# Substitutions in a nanobody against a multiubiquitin domain-containing protein

The target is a multiubiquitin domain-containing protein from Prolixibacteraceae.

Target sequence: MENLNKKDHENHGKDTKKILIEGTLYEWGEEKISFAQVITFRYGSYDPSKTYSVSYEDGPKDNREGILKAGQSVYIKNKMIFHATGGYKS

Starting nanobody, numbered sequentially: QVQLQESGGGLVQAGGSLRLSCAASGRTFGILAMGWFRQAPGKEREFVAAILLLDGTTKYVDSVKGRFTISRDNSKNTVYLEMNSLKPEDTAVYYCGASRVYSSRFYLEEYYDYWGQGTQVTVSS

This is the structural model for those sequences.
Amino acid sequence: MENLNKKDHENHGKDTKKILIEGTLYEWGEEKISFAQVITFRYGSYDPSKTYSVSYEDGPKDNREGILKAGQSVYIKNKMIFHATGGYKS
Amino acid sequence: QVQLQESGGGLVQAGGSLRLSCAASGRTFGILAMGWFRQAPGKEREFVAAILLLDGTTKYVDSVKGRFTISRDNSKNTVYLEMNSLKPEDTAVYYCGASRVYSSRFYLEEYYDYWGQGTQVTVSS
């Protein structure tokens, strides 16, 4: 019972971060985001037979910008920006 | 500003079935999860079932697994709770909630900022 009341003390806005995926704002409650998740949020689905490109900027200190490759995840930071293109046949 | 409207509650005998609906309207862009919570008299509100609207992932409280099914319509603005094999202990006010948070812990009530007014479900023995 006391553990449930400890969650009432926490502000859920402090436990989440806002991220941008192609200019659309999402409130994210996980530490990381995967390549497949970025594509799914960008296009509504992820088709592994197609080629996509994902990059990010304004990330955490150890990973401020870069390319997110298929099968990878990155730690997020508040207001981190993701760019996603593709859906090309490989 | 999101409005949630529940429907489908009522009185039913034990073993019976009900289907609850929750329709979201207003600024629904960015709603990422919808779920059902219930509150029986003298108890705290508890999680029942929820769905991540983009990919259809669901979660259920253990006591309703195999009896209740949450689903969404194609617009992703309406969710349903099919309740089968109802028991007297399922009696409660059922509240629909909506969340703008993406999380694997979408069963946590604290992530839900929008709530309906509730619909009474009463299961007689």
């Amino acid at each position: 019972m006391e553990n449930l009341n400890k969650k009432d003390h926490e502000n859920h806005g402090k436990d989440t971060k806002k991220i941008l995926i192609e200019g659309t704002l999402y409130e994210w409650g996980e530490e990381k985001i995967s390549f497949a998740q970025v594509i799914t949020f960008r296009y509504g689905s992820y088709d592994p037979s197609k080629t996509y490109s994902v990059s990010y900027e304004d990330g955490p200190k150890d990973n401020r910008e870069g390319i997110l490759k298929a099968g990878q995840s990155v730690y997020i930071k508040n207001k981190m920006i993701f760019h996603a293109t593709g859906g090309y046949k490989s | 500003q999101v409005q949630l409207q529940e429907s489908g509650g009522g009185l039913v005998q034990a073993g019976g079935s009900l289907r609850l609906s929750c329709a979201a309207s207003g600024r629904t862009f960015g709603i990422l999860a919808m779920g059902w919570f219930r509150q029986a008299p003298g108890k705290e509100r508890e999680f029942v079932a929820a769905i991540l609207l983009l990919d259809g992932t669901t979660k259920y409280v253990d006591s309703v697994k195999g009896r209740f099914t949450i689903s969404r319509d194609n617009s992703k603005n309406t969710v349903y709770l099919e309740m089968n094999s109802l028991k007297p202990e399922d009696t409660a006010v059922y509240y629909c909630g909506a969340s703008r948070v993406y999380s694997s812990r979408f069963y946590l009530e604290e992530y839900y900022d929008y709530w309906g007014q509730g619909t009474q479900v009463t299961v007689s023995s």

All complexes are computed models, and all binding outcomes are predicted from them rather than measured.

## L32->K

Binder L32, in CDR1, rests against target F41. With L32->K, predicted affinity falls far below that of the starting design, which remains the template for further substitutions. The candidate cannot be placed reliably on the target. A likely reason is that a charged lysine is costly to bury against a phenylalanine ring.

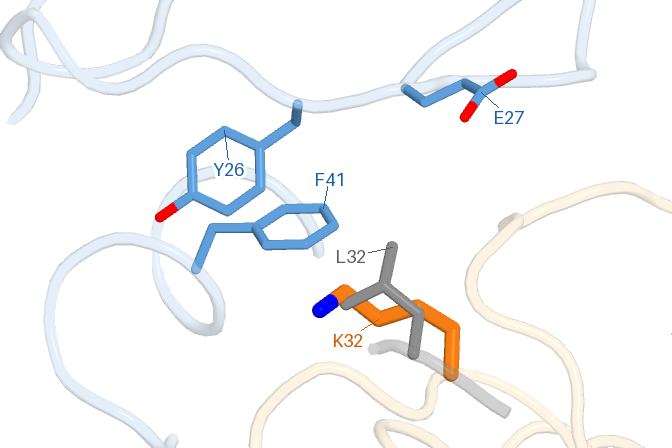
L32->K is shown with the old side chain in gray, the new one in orange, and target Y26, E27 and F41 in blue. Throughout, dashed lines are the polar contacts of just the one model drawn; the text goes by what most predictions agree on, which may be fewer bonds.

## I31->L, A33->G, D55->E and T57->I

Binder I31 and A33 in CDR1, and D55 and T57 in CDR2, have no stable target contact. Following I31->L, A33->G, D55->E and T57->I, the binder is predicted to bind more tightly and becomes the template. Of the new residues, only E55 engages the target, hydrogen bonding to its Q37, while binder S103 stops packing against target G29. Glutamate's longer reach may help, but no substitution can be credited separately.

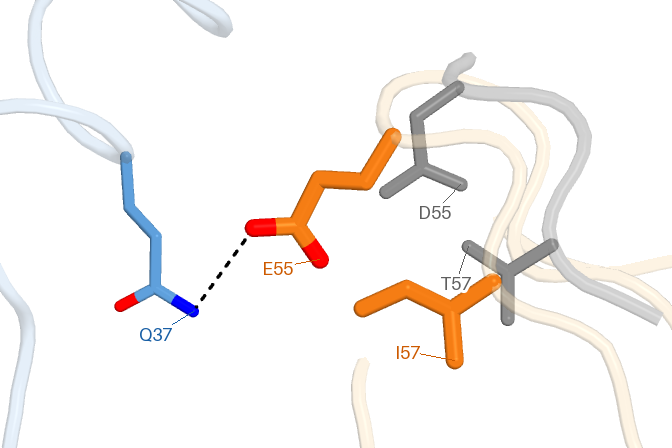
D55->E and T57->I are shown with target Q37.

## V101->N

Binder V101, in CDR3, packs against target E27. Judged against the template, the V101->N candidate's modeled hold is far looser. No dependable binding geometry emerges. Valine probably suits the nonpolar stem of the glutamate and favors an extended backbone beside the target strand, roles that asparagine fills poorly.

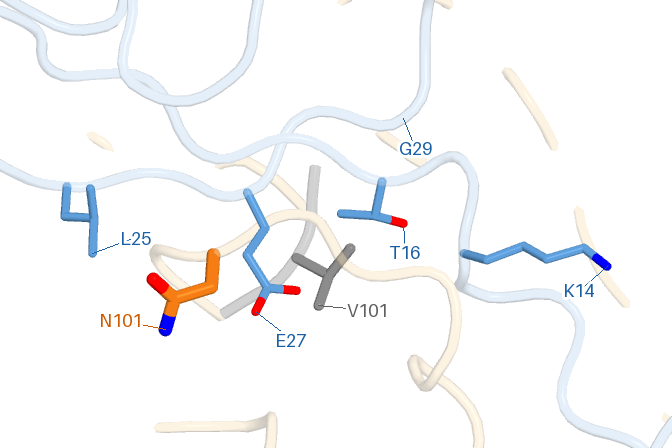
V101->N is shown with target K14, T16, L25, E27 and G29.

## E55->S, V101->H and Y111->N

Binder E55 hydrogen bonds to target Q37, while V101 and Y111 in CDR3 lie against target E27 and K14, respectively. Were the binder to take on E55->S, V101->H and Y111->N, the expected result would be a large loss of binding. Its placement becomes uncertain. Each substitution alters a contacting residue, so the cost cannot be apportioned.

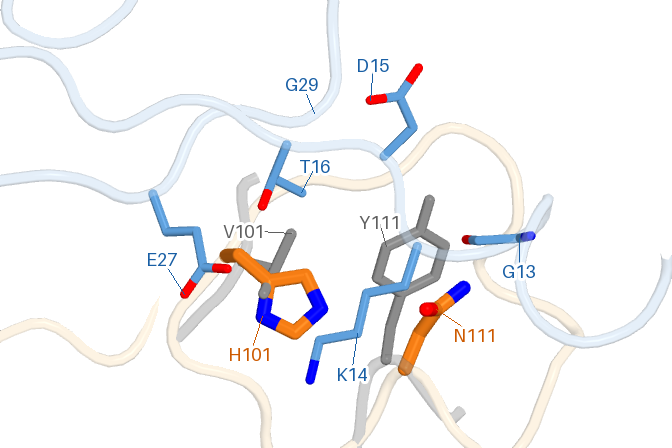
V101->H and Y111->N are overlaid on the template's pose near target K14, T16 and E27.

## R100->H, V101->D and L108->F

Consider R100->H, V101->D and L108->F in CDR3, where R100 grazes target E27, V101 packs against it and L108 has no lasting contact. Relative to the template, predicted affinity is sharply lowered. No convincing complex forms in the model. Repulsion between D101 and target E27 is plausible, though this candidate does not isolate it.

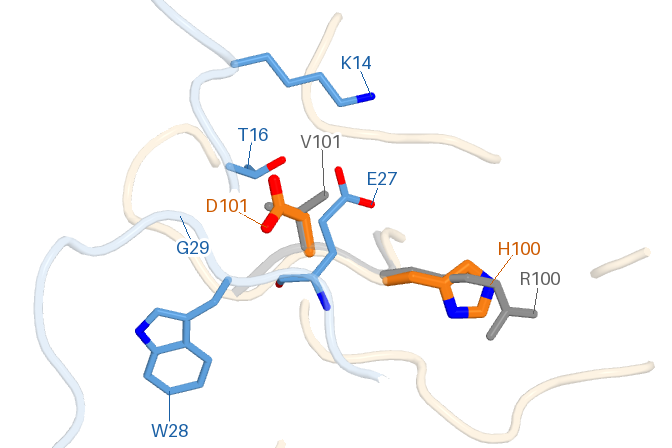
V101->D and R100->H are overlaid on the template's pose near target T16, E27 and W28.

## E55->N

Binder E55 hydrogen bonds to Q37 on the target helix. Following E55->N, the binder is predicted to bind much less tightly. N55 finds no stable partner, the binder shifts, and its F29 and L32 lose their packing against target T24 and Y26. A shorter, neutral amide seems a poor replacement for the carboxylate as a hydrogen bond acceptor.

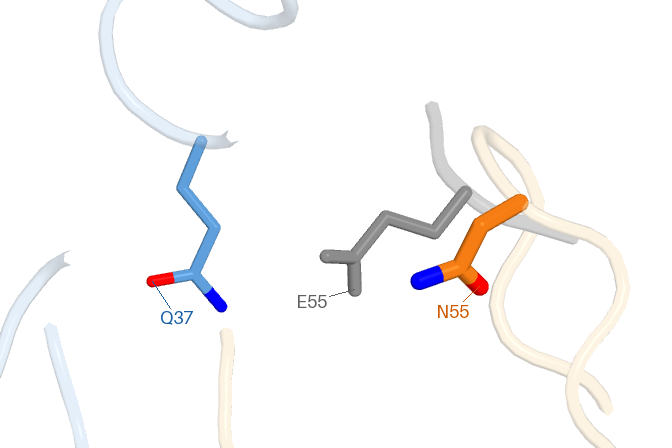
E55->N is shown with target Q37.

## E55->D, R100->N, Y102->N and Y111->S

Binder Y102, in CDR3, pairs its backbone with those of target E27 and G29, packs against target W28, E30 and F41, and hydrogen bonds to target Q37. Binder E55 also bonds to that glutamine, R100 brushes target E27, and Y111 rests on target K14.

Judged against the template, the candidate with E55->D, R100->N, Y102->N and Y111->S has a far looser predicted hold. Its orientation on the target is unresolved. Losing the well-embedded Y102 ring is a likely contributor, although the other substitutions may matter too.

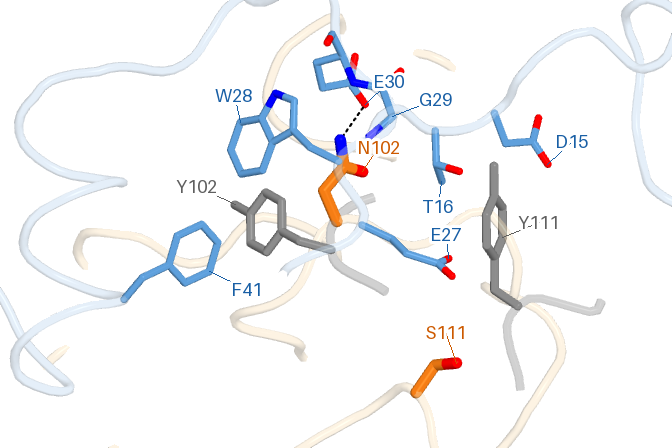
Y102->N and Y111->S are shown with target E27, W28, G29, E30 and F41.

## S103->Y

Binder S103, in CDR3, only skims target G29 and E30. Were the binder to take on S103->Y, the predicted result would be a loss of binding. Y103 packs against target G29, and the binder moves. Its E55 trades the bond to target Q37 for packing against target F41, and V101 reaches target T16, but F29 and Y111 lose their packing with target T24 and K14. The ring apparently fits only by disturbing other contacts.

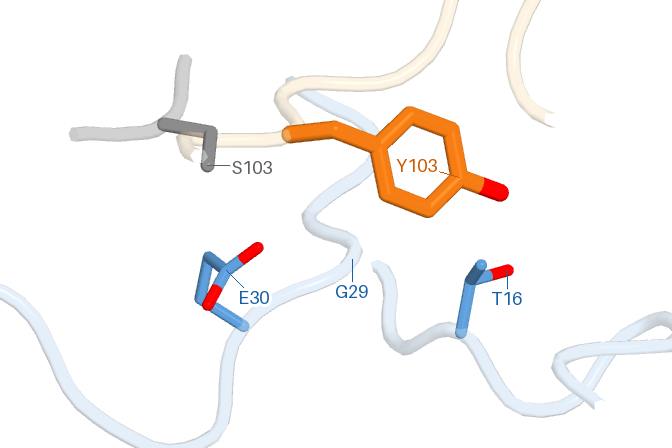
S103->Y is shown with target T16, G29 and E30.

## L31->I, E55->D, I57->T and E110->D

Consider L31->I, E55->D and I57->T, which restore starting residues, together with E110->D in CDR3. Binder L31 and I57 lack stable contacts, E55 bonds to target Q37, and E110 lies against target G13. Relative to the template, predicted affinity is lowered. In a shifted pose, D55 merely grazes target Q37 and D110 target N11 and H12, while V101 gains packing with target T16. The shorter acids may reach their partners less well, though neither is tested alone.

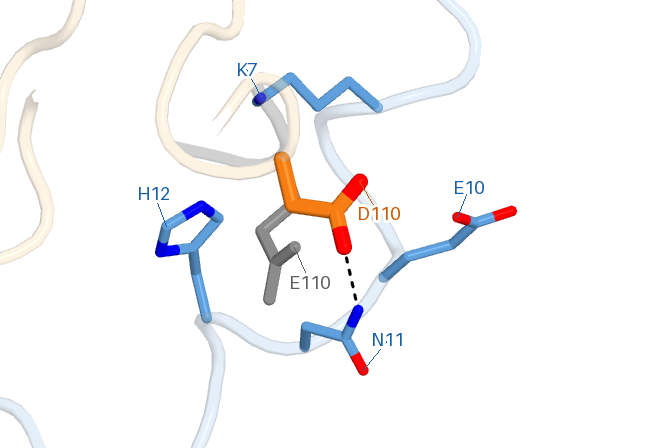
E110->D is shown near target K7, E10, N11 and H12, with the template overlaid on the candidate's pose.

## S103->K

Binder S103 lightly touches the target loop at G29 and E30. Following S103->K, the binder is expected to bind less tightly. K103 packs against target G29 without forming a salt bridge to target E30, the pose changes, and binder Y111 loses its packing with target K14. As with tyrosine, the larger side chain probably displaces the binder.

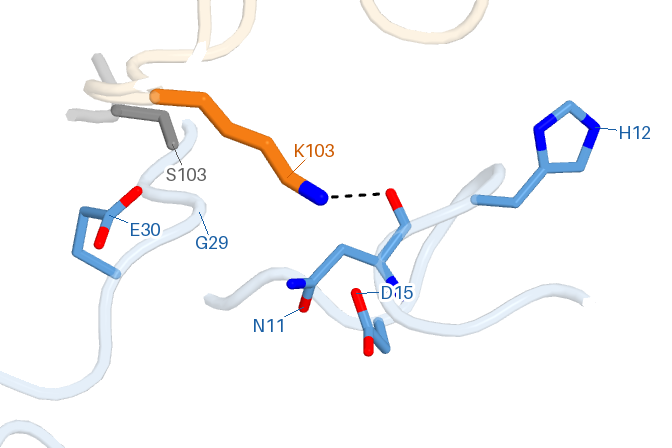
S103->K is shown with target N11, H12, D15, G29 and E30.

## G30->N

Binder G30, in CDR1, makes no persistent target contact. Judged against the template, the G30->N candidate's predicted hold is firmer, and it becomes the new template. The pose adjusts, and N30 packs against target Y26. The added side chain likely covers aromatic surface that glycine cannot reach, and may also make the loop less flexible.

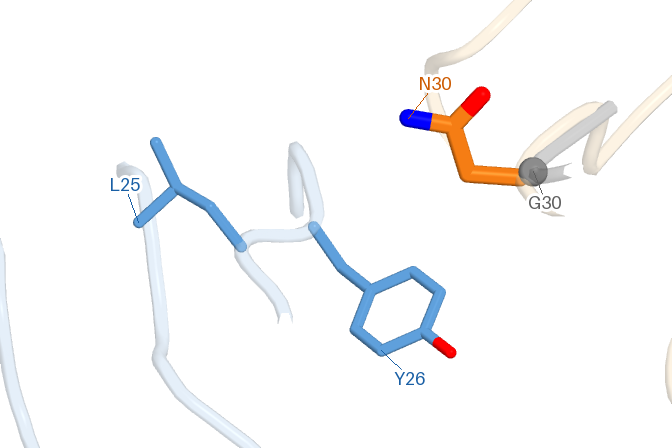
G30->N is shown with target L25 and Y26.

## Y111->E

Binder Y111 lies against K14 in a target loop. Were the binder to take on Y111->E, the computed result would be a large loss of binding. E111 scarcely reaches that lysine, and the binder shifts, bringing V101 against target T16. Although opposite charges can pair, a ring lying along the lysine's hydrocarbon chain appears more useful here.

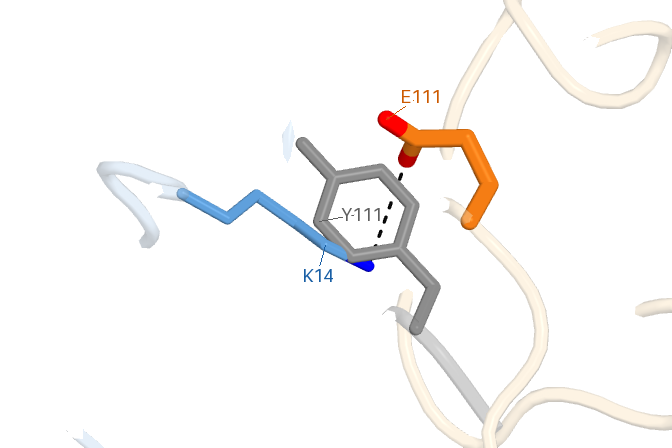
Y111->E is shown with target K14.

## E55->D, F106->E and E110->D

Consider E55->D, F106->E and E110->D. Binder E55 bonds to target Q37, F106 in CDR3 has no stable contact, and E110 now only brushes target G13 and K14. Relative to the template, predicted affinity is raised, and all three substitutions are carried forward.

D55 keeps the bond to target Q37, while E106 and D110 make no lasting contact. Elsewhere, binder L54 gains packing against target W28, and binder R105 gains a hydrogen bond to the backbone of target G13. The benefit may therefore be indirect, through loop positioning, and cannot be assigned to one substitution.

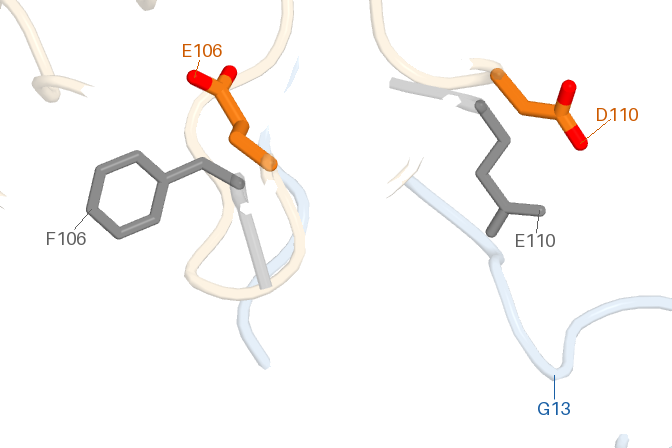
E110->D and F106->E are shown with target G13.

## R105->N

Binder R105, in CDR3, bonds to the backbone of target G13 and lies along target K14. Following R105->N, the binder is predicted to bind far less tightly. N105 has no consistent target contact. Asparagine can also donate hydrogen bonds, but it is probably too short to reach this loop.

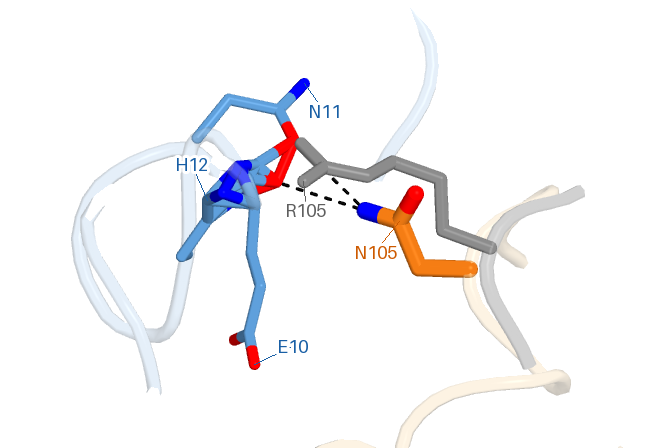
R105->N is shown near target E10, N11 and H12, with the template overlaid on the candidate's pose.

## N30->I

Binder N30 sits against target Y26. Judged against the template, the N30->I candidate's modeled hold is much looser. I30 fails to keep the contact, and as the binder moves, its S103 packs against target G29 and its R105 loses the bond to target G13. Beta-branched isoleucine may resist a loop conformation that both glycine and asparagine allow.

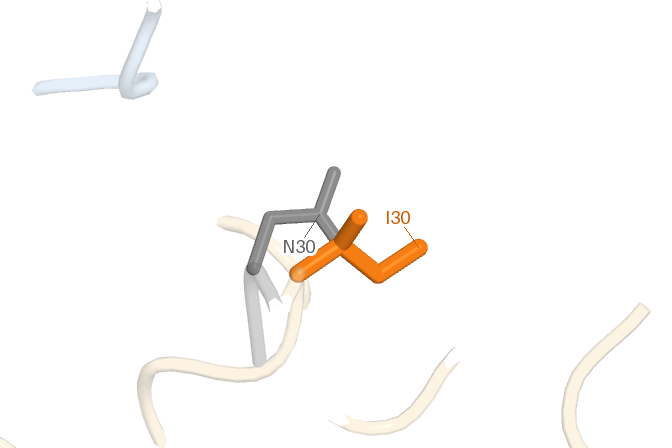
N30->I is shown with the template overlaid on the candidate's pose and no target residue near enough to draw.

## L54->N

Binder L54, in CDR2, nestles among target W28, Q37, T40 and F41. Were the binder to take on L54->N, the expected result would be a severe loss of binding. The model yields no trustworthy arrangement of the pair. Asparagine resembles leucine in shape, but its polar amide is presumably ill suited to this largely nonpolar patch.

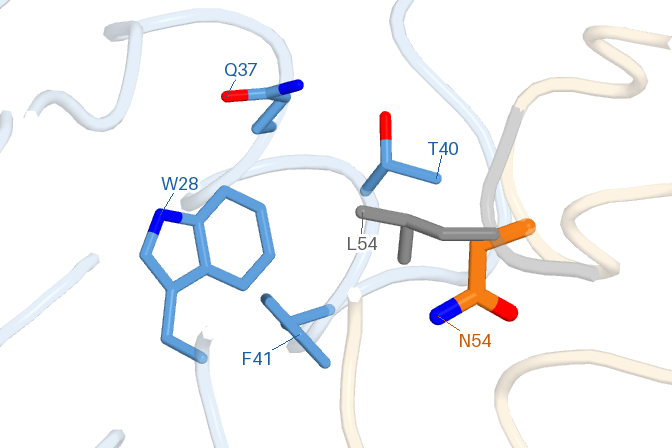
L54->N is overlaid on the template's pose near target W28, Q37, T40 and F41.

## F29->S, D55->E, S104->T and R105->K

Consider F29->S, D55->E, S104->T and R105->K. Binder F29 in CDR1 grazes target T24 and Y26, and D55 bonds to target Q37. In CDR3, S104 bonds to target E30 through backbone and side chain, and R105 engages target G13 and K14. Relative to the template, predicted affinity is greatly lowered.

T104 preserves the bonds to target E30 and adds packing, but S29 is disengaged, E55 only skims target Q37 and T40, and K105 hardly meets target G13. The pose shifts, and packing is lost between binder N30 and target Y26, and between binder L54 and target W28 and Q37. The cost seems spread across the interface, with no single cause established.

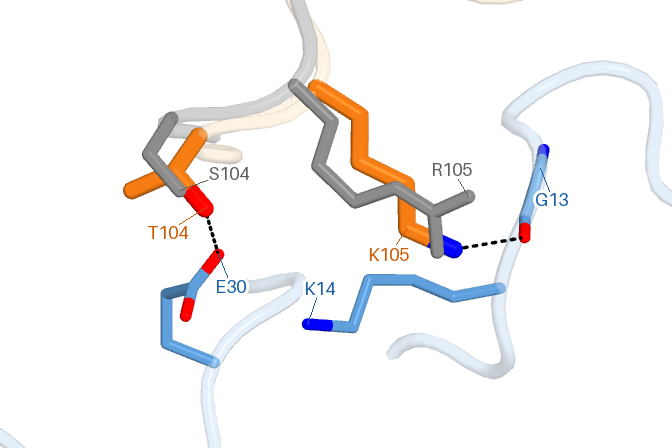
R105->K and S104->T are shown near target G13, K14 and E30, with the template overlaid on the candidate's pose.

## F29->L, R100->Q, S104->A and R105->I

Binder F29 brushes target T24 and Y26, R100 brushes target E27, S104 bonds to target E30, and R105 holds target G13 and K14. Following F29->L, R100->Q, S104->A and R105->I, the binder is predicted to bind far less tightly, and the template is kept. No reliable complex is obtained. Removing the hydrogen bonding side chains at 104 and 105 is a plausible cause, though not separable from the other changes.

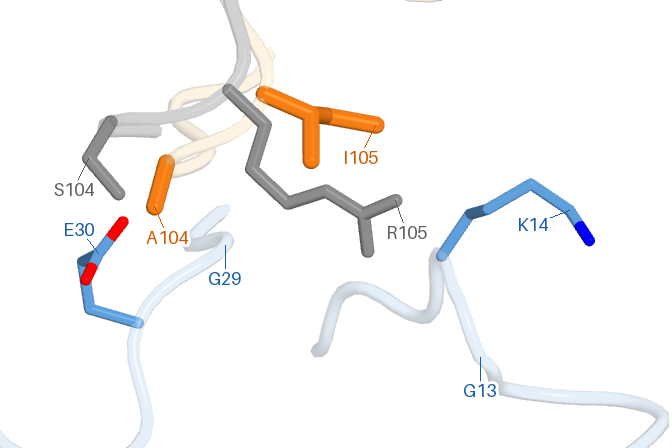
R105->I and S104->A are overlaid on the template's pose near target G13, K14, G29 and E30.

## The resulting design and the target's preferences

The best design is the template established by E55->D, F106->E and E110->D. It differs from the start by G30->N, I31->L, A33->G, T57->I, F106->E and E110->D, with position 55 back at aspartate. Its predicted binding is far better than that of the starting nanobody, and its interface is modeled with confidence.

Final sequence: QVQLQESGGGLVQAGGSLRLSCAASGRTFNLLGMGWFRQAPGKEREFVAAILLLDGITKYVDSVKGRFTISRDNSKNTVYLEMNSLKPEDTAVYYCGASRVYSSREYLEDYYDYWGQGTQVTVSS

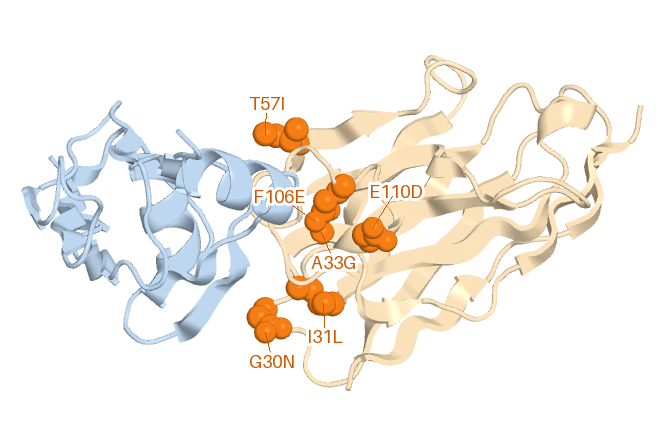
The whole final complex is shown with the target in pale blue, the binder in pale orange, and side chains that differ from the start as orange spheres.

The predictions favor a binder whose CDR3 runs along target E27 to E30. Binder Y102 supplies backbone pairing, aromatic packing and a hydrogen bond to target Q37, with a compact, nonpolar valine beside it at 101. Small serine is preferred to tyrosine or lysine at 103. A hydroxyl at 104 bonds to target E30, although neither 102 nor 104 is varied alone.

On the target's aromatic surface, the models favor leucine at binder position 32, against target Y26 and F41, and at 54, against target W28 and the helix. Around this core, they favor asparagine at 30 against target Y26, a long arginine at 105 reaching the backbone of target G13, and an acid at 55 facing target Q37. Whether aspartate or glutamate makes that bond depends on the surrounding sequence.

The predictions argue against polar or charged replacements at binder positions 32, 54 and 101, bulk at 103, isoleucine at 30, and asparagine at 55 or 105. They also favor keeping tyrosine at 111 over introducing glutamate, despite the nearby target K14.